Shaping an antibody interface against an Apibacter acetyltransferase

The target is an acetyltransferase (GNAT) domain-containing protein from Apibacter, possibly just one domain of it.

Target sequence: MKFEKLNLLDLNEVIFIENIYTKSFPVEERRPTDKMFKIYEDYKDKFKILLCIKDNERIGFITYWKLNNFIFIEHFAISSDYRRLGYGSKIMQLFIKKISLPIVLEVEPPSSHWDERRIIFYERLGFKLWNTIEYMQPSYHQDGKSYPMKLMSLREINIDKEYQNVINLIHSEVYHV

The binder is an antibody Fv, starting from: VH: QVQLVQSGAEVKKPGSSVKVSCKASGGSISDYSISWVRQAPGQGLEWMGWIDPGDGKTNYAQKFQGRVIITADESSNTAYMELNSLKSEDTAVYYCAKGPYYQDRSKRRSFIGILDIWGQGTMVTVSS VL: DIVLTQTPLSLPVSLGDQASISCRSSQSLVDADGGIRLHWYLQKPGQSPKLLIYKASRRKSGVPDRFSGSGSGTDFTLKISRVEAEDLGVYFCSQESEDRRITFGAGTKLELK

Here is the predicted structure of the unmutated complex.
């Protein structure tokens, strides 16, 4: 398994990501695809899009942000053709090994069976849930909405000292608020 | 970045055949579909057919069925279009163009009719 | 056979004008999963066509945001918010059918008044 950077000039790659992105994430959980690709084009030093490759086949993608001294994973999805085969865990393990910085991500608060399974998935990879921090995810859609979420991190972040700086960077850089 | 370079202009007599080449560089021809599109002087675009160079599968426009042969040679990274039984109405610029596929888990490719990179065109003149 | 009808066939403009080009299909171009099989090309004189918009509304990388595409079903529109000299030429819509065949509209010539 390996990663490849998205090549916006290769419509095979672009259409692959468009298909998974729109099928995997409801409209409220993502920006429009043309905006995502525009951000990728304009902010290459900060916003990254990787194709996940197994045996010369595209199986998924990861988008992430380099925010000062940590990485924020925005979207991660495996194609429905390749789900339930353990590839999600293996790909995330490879990504973690590739990154030396602390890694932060958002999850739904633990209220449903699915929410708890997602938290367990990341905990098995070594992520720590920020239990005591209240976090609101801004809307992608300029509608004044925000959504209660939780943050998880891998590697050392002094949560008590740094949590507001982390949240502020995510809000300003990823959500533009 | 893939580029498509076509063979030079040709002058042909009615009843003869022409074979136009389309060489890819900057990428493998097998990663894409190759379509052929022609344009008579002062006219619009007319799709002739496509090939999947990976398996040799073709699909031709009904108008050209039986007269056009589209082939690909992976070793030379080149696609070809041969048009037989030429008439004066076949005088046109002939373009090759590449397009994407959607590839699923079974390695089956689904054709997508988007033509994102075009060759420079080849003028074929059919005159007596 | 799916027929694409473009209107107008000629569109005279002044630089800075907004331009709007219509493409109407004889059949719906929407897939069962909501995908749209309608694309737009620009051909400048003496040049090969170039892809501008795919799947009705997706701009190809490098295409300026003054170009926008819209529509669904059988009625599609390409808009240019402020025409520049480099936008002049012939615009073609295209489709691919469920049996994997391509047809083009007749073209719309965008030209100076």

The site centres on a helical stretch from L11 to K23, together with loop residues L8 to D10, D81 and Y82, and helical residues T33, D34 and E41. Binder residues are marked HC (heavy chain) or LC (light chain), and unmarked residues belong to the target. Numbering is sequential along each chain. All structures and outcomes here are computed predictions, not laboratory measurements. Each variant is made from, and compared with, the working design, meaning the best so far.

What does HC Y32->F/HC Y102->L/LC Y54->D do to the starting design?

Prediction: The modelled interface deteriorates sharply, leaving no reliable pose. Beforehand, HC Y32 rests on N12, HC Y102 grazes N19 and D81, and LC Y54 lies against L11 and hydrogen-bonds to E18. An aspartate beside E18 may be repelled, though any of the swaps could contribute.

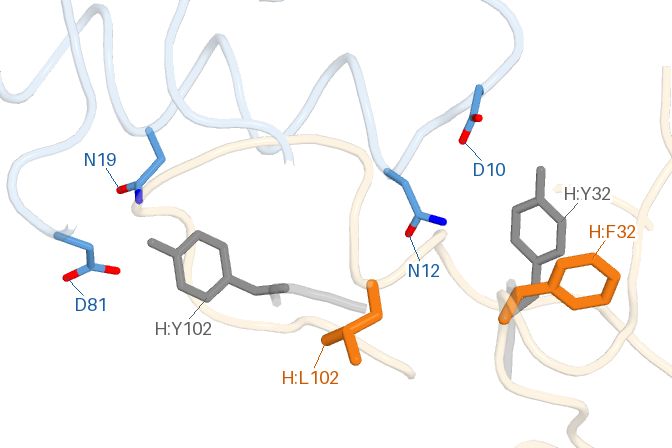
HC Y102->L/HC Y32->F laid onto the earlier pose near D10, N12, N19 and D81, with old side chains gray, new ones orange and target residues blue. Each close-up shows one of several predicted models, with close polar atoms joined by dashes; the text counts only contacts that most of the models share.

How does HC I112->L/LC Y54->V/LC R58->N fare?

Prediction: It is predicted to diminish binding greatly, and its placement is uncertain. In the working design, HC I112 touches I15 and LC R58 hydrogen-bonds to T33. Valine cannot make the hydrogen bond from LC Y54 to E18, and both shorter LC side chains may fall short of their partners.

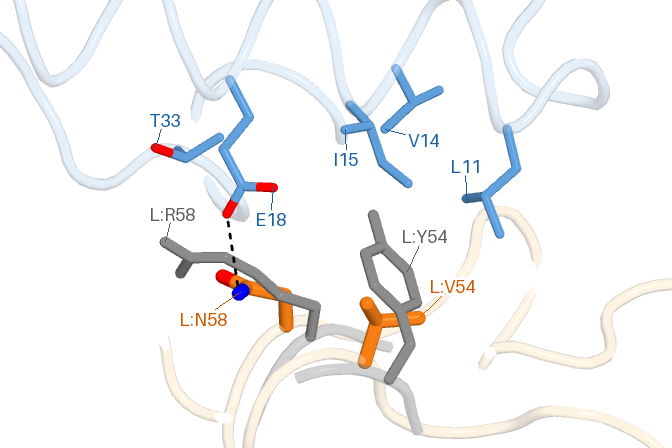
LC Y54->V/LC R58->N with L11, V14, I15, E18 and T33.

What follows from HC Y102->D/LC R59->H?

Prediction: The modelled interface deteriorates badly, with no dependable pose. The original contacts are faint, HC Y102 with N19 and D81 and LC R59 with D34, so they explain little. Adding negative charge near D81 is one possible cause.

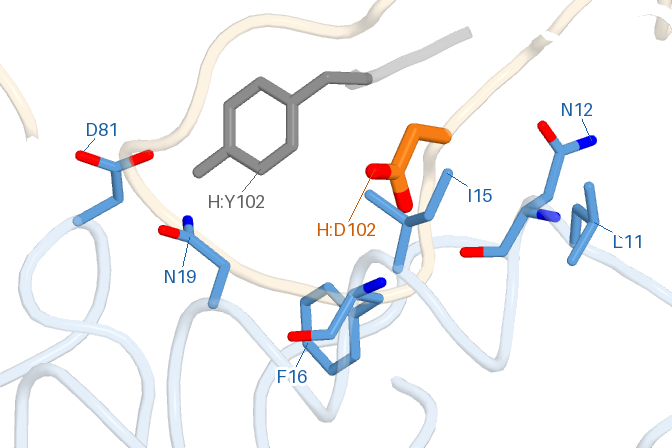
HC Y102->D laid onto the earlier pose near I15, F16, N19 and D81.

What happens with HC D52->N/HC R105->D/HC D116->E?

Prediction: Expected binding diminishes steeply, and the variant cannot be placed with confidence. HC R105 originally lies against D81 and Y82 and hydrogen-bonds to the D81 backbone, so aspartate there would plausibly set acid against acid. HC D116 contacts L11, while HC D52 has no consistent partner.

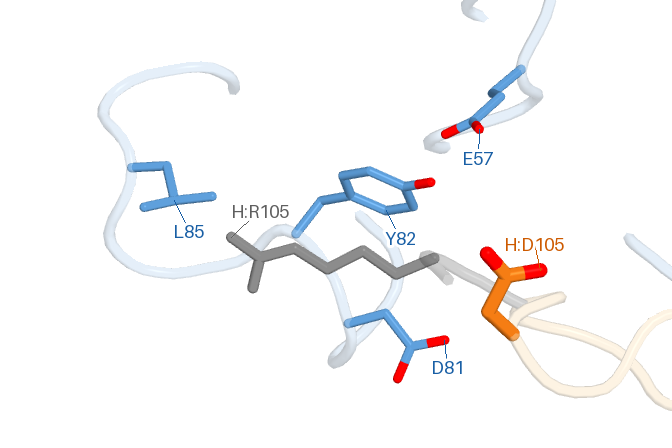
HC R105->D laid onto the earlier pose near E57, D81, Y82 and L85.

Where does HC Y102->P/LC R58->N lead?

Prediction: The modelled interface deteriorates severely, and no trustworthy pose emerges. HC Y102 only brushes the target, but proline restricts the backbone and could reshape CDR-H3, the third HC binding loop. Asparagine may also be too short to reach T33 as LC R58 does.

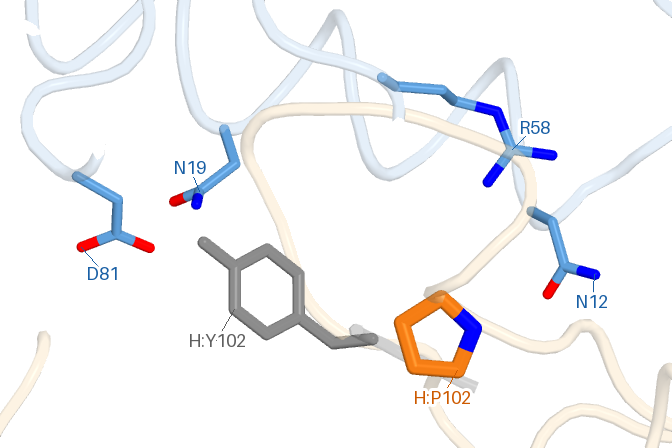
HC Y102->P laid onto the earlier pose near target N12, N19, R58 and D81.

What about HC Y32->R/HC P100->N/LC D33->L?

Prediction: These swaps are predicted to diminish binding greatly, leaving the new contacts unknown. HC P100 nestles against L11, N12 and I15, with HC Y32 also on N12, whereas LC D33 merely skims K23. A polar, more flexible asparagine may suit that partly hydrophobic patch less well than proline.

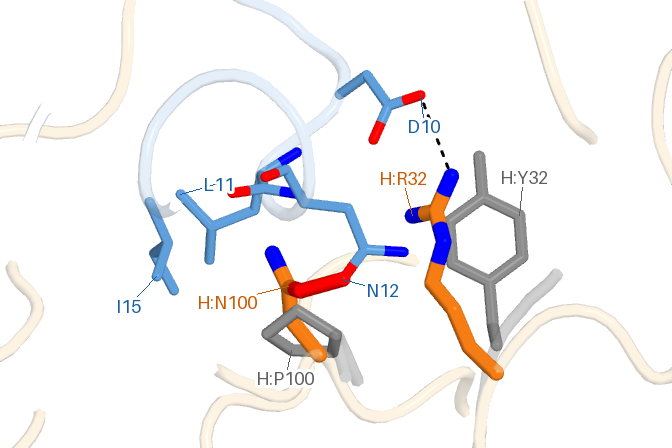
HC P100->N/HC Y32->R with D10, L11, N12 and I15.

How does the interface respond to LC K60->R/LC S61->L?

Prediction: The modelled interface improves, and this becomes the working design. LC K60 has no steady partner, but arginine hydrogen-bonds to the backbone of L8 and L9 and leans on L11. LC L61 trades serine's hydrogen bond with E41 for packing against L8 and L9. Arginine's several donors and leucine's hydrophobic surface both seem suited to this loop, though their contributions cannot be separated. Elsewhere, HC R105 loses its packing against Y82.

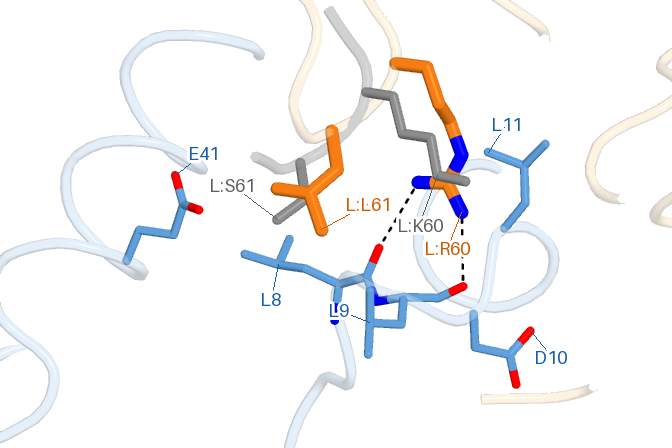
LC S61->L/LC K60->R with L8, L9, D10, L11 and E41.

What comes of HC Y32->F/HC D116->E/LC R58->L?

Prediction: Computed binding diminishes sharply, with no reliable pose. In the working design, LC R58 now lies against E18, HC D116 contacts L11, and HC Y32 grazes D10 and N12. Leucine removes a positive charge beside E18, which may be part of the cost.

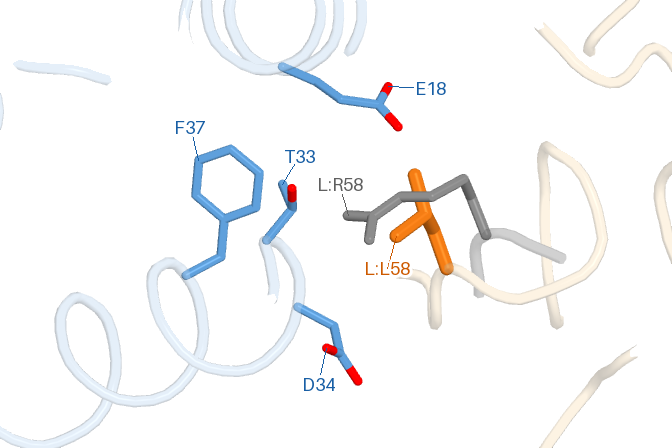
LC R58->L with E18, T33, D34 and F37.

What is the effect of HC Y101->T/HC D104->T/HC S106->N?

Prediction: The set is predicted to boost binding and is carried forward. HC D104 only brushes D81, whereas threonine hydrogen-bonds to it and packs against D81 and Y82, perhaps because a neutral hydroxyl can approach an acid more easily. HC T101 keeps the backbone hydrogen bond to N12, and HC N106 gains a faint contact with D81.

Neighbours shift too. HC Y102 gains packing against F16 and a hydrogen bond to N19. HC R105 gains a backbone hydrogen bond to Y82 but stops packing against D81, and HC I114 no longer packs against L11.

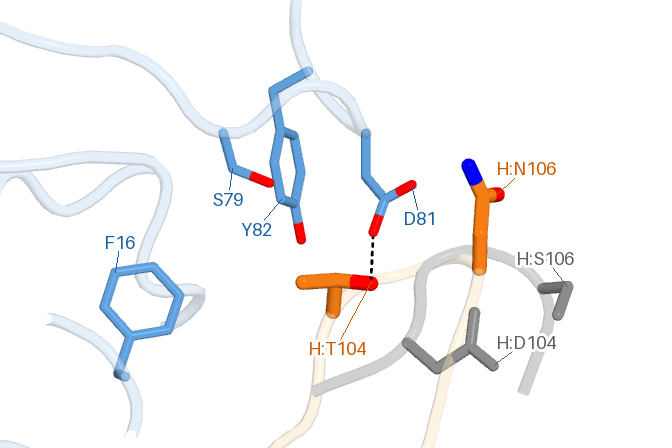
HC D104->T/HC S106->N with F16, S79, D81 and Y82.

How does HC R105->K/HC F111->Y/LC L61->Y compare?

Prediction: The modelled interface improves, and all three swaps join the working design. HC Y111 keeps phenylalanine's contact with I15 and, now bearing a hydroxyl, hydrogen-bonds to N19, while HC Y102 loses its own bond to N19. The larger LC Y61 covers E41 as well as L8 and L9. HC K105 retains the Y82 contacts but gives up the bond to the D81 backbone. The new tyrosine contacts may outweigh these losses.

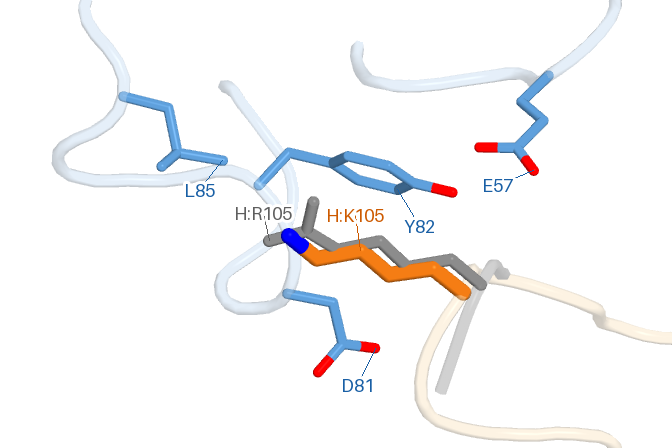
HC R105->K with E57, D81, Y82 and L85.

What does HC Y32->F/HC P100->R bring?

Prediction: Expected binding diminishes greatly, and the pose becomes uncertain. A long, charged arginine probably fits poorly where HC P100 meets L11, N12 and I15. HC Y32 also loses its hydroxyl near N12, a swap never tested alone.

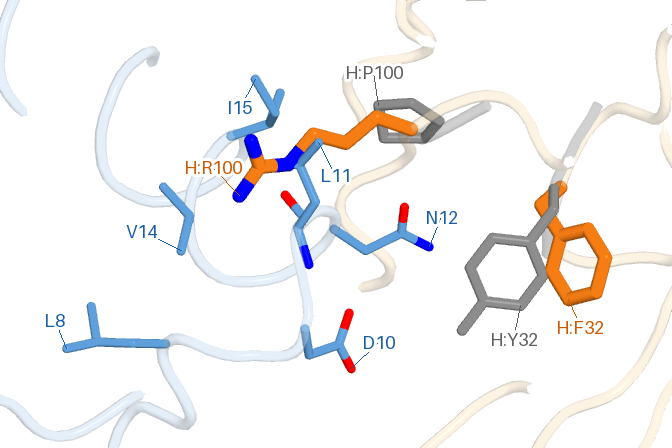
HC P100->R/HC Y32->F laid onto the earlier pose near D10, L11, N12 and I15.

What happens with HC N106->T/HC Y111->Q/LC Y61->S?

Prediction: The modelled interface deteriorates heavily, with no dependable placement. Two rings disappear: HC Y111, which engages I15 and N19, and LC Y61, which covers L8, L9 and E41. Their loss seems a likelier cause than the change at HC N106, which hardly reaches D81.

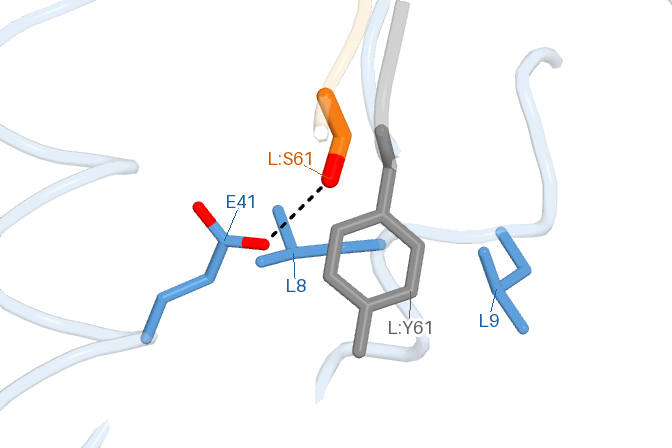
LC Y61->S with L8, L9 and E41.

How does HC Y102->R/HC T104->A turn out?

Prediction: The pair is predicted to diminish binding severely. HC Y102 lies across F16, N19 and I20, but arginine finds no steady partner. Alanine loses threonine's hold on D81 and Y82 and only grazes E57. HC D31 and HC Y32 lose their N12 contacts, and HC K105 its bond to Y82. HC Q103 newly packs against and hydrogen-bonds to target R58, suggesting a shifted pose that fails to compensate.

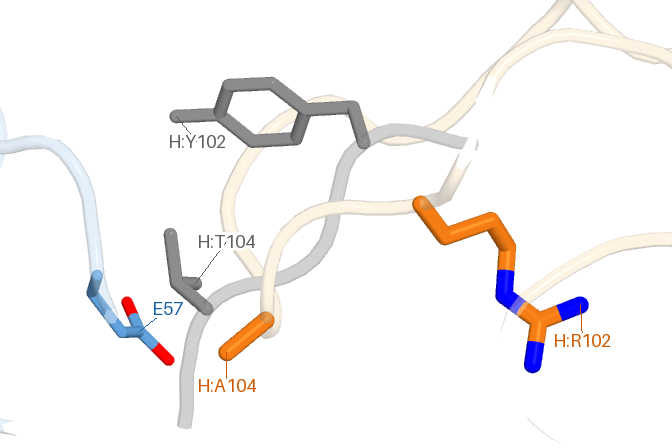
HC T104->A/HC Y102->R near E57, with the old binder laid onto the new pose.

What follows from HC N106->L/HC D116->N/LC R60->K?

Prediction: The modelled interface deteriorates greatly. HC L106 packs against D81, HC N116 still meets L11, and LC R58 gains packing against E18. However, LC K60 loses arginine's contacts with L8, L9 and L11, and HC Y32 slips off N12. This suggests that positive charge alone is not enough at LC position 60.

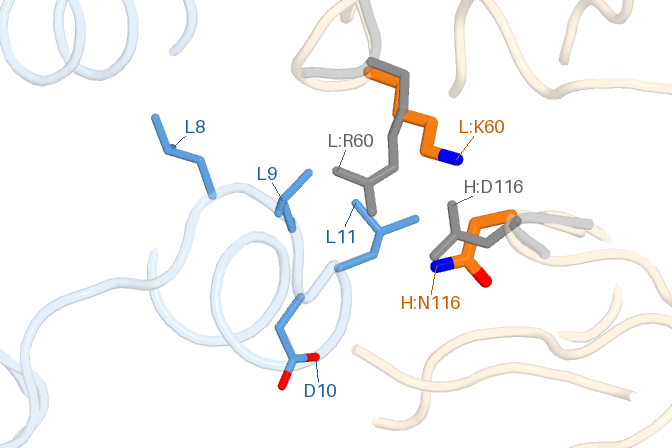
LC R60->K/HC D116->N with L8, L9, D10 and L11.

Where does HC N106->D/LC Y54->M/LC R58->E lead?

Prediction: Computed binding diminishes steeply. The salt bridge from LC R58 to E18 gives way to two nearby negative charges, a likely penalty. LC M54 preserves the L11 contact, HC D106 gains a backbone hydrogen bond to D81, and HC I114 returns to L11. Against that, HC Y32 and HC P100 lose their packing against N12, as does HC Y102 against F16.

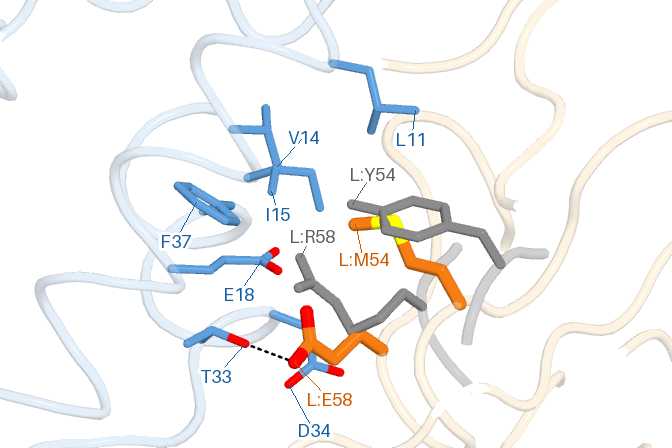
LC Y54->M/LC R58->E with L11, I15, E18, T33 and F37.

What is the effect of HC Y102->K/HC D116->L?

Prediction: The modelled interface deteriorates sharply, leaving no reliable pose. Lysine is probably a poor substitute for a ring lying on F16, N19 and I20. Leucine might seem a natural partner for L11, but this pairing cannot reveal its own effect.

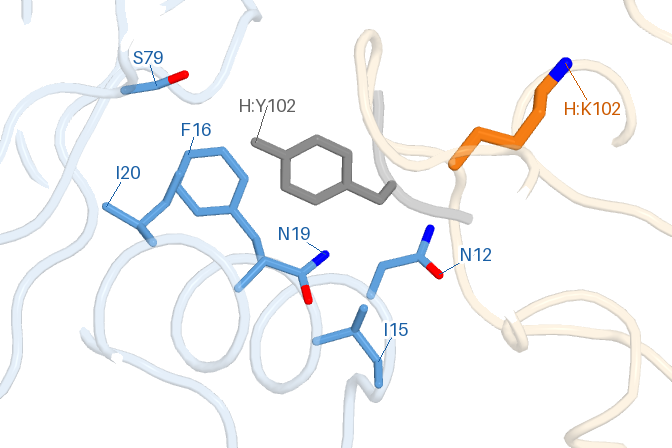
HC Y102->K laid onto the earlier pose near I15, F16, N19 and I20.

The best design overall carries HC Y101->T/HC D104->T/HC R105->K/HC S106->N/HC F111->Y/LC K60->R/LC S61->Y. Its interface is confidently modelled and improves greatly on the start.

Final sequence: VH: QVQLVQSGAEVKKPGSSVKVSCKASGGSISDYSISWVRQAPGQGLEWMGWIDPGDGKTNYAQKFQGRVIITADESSNTAYMELNSLKSEDTAVYYCAKGPTYQTKNKRRSYIGILDIWGQGTMVTVSS VL: DIVLTQTPLSLPVSLGDQASISCRSSQSLVDADGGIRLHWYLQKPGQSPKLLIYKASRRRYGVPDRFSGSGSGTDFTLKISRVEAEDLGVYFCSQESEDRRITFGAGTKLELK

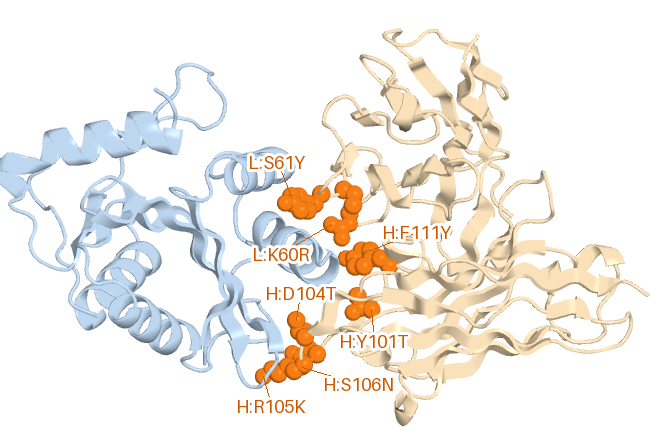
The whole final complex, with the target pale blue, the binder pale orange and side chains that differ from the start as orange spheres.

What does this target want? Because swaps always come in groups, the preferences at single positions are inferences. Along the central helix, the predictions favor close packing edged with hydrogen bonds: compact HC P100 against L11, N12 and I15, aromatic HC Y102 over F16, N19 and I20, and HC Y111 spanning I15 and N19. HC Y32 rests on N12, which also takes backbone hydrogen bonds from HC D31 and HC T101, while HC D116 and LC Y54 contact L11.

Around the helix, they favor arginine at LC 60 for the L8 and L9 backbone, a large side chain such as tyrosine at LC 61, and a positive charge at LC 58 facing E18. At D81 and Y82, they favor a small, neutral hydrogen-bonding residue at HC 104, with lysine or arginine at HC 105.

The predictions argue against acidic side chains facing E18 or D81, against replacing HC P100 or LC R60, and against trading the interface tyrosines of the best design for small or charged residues.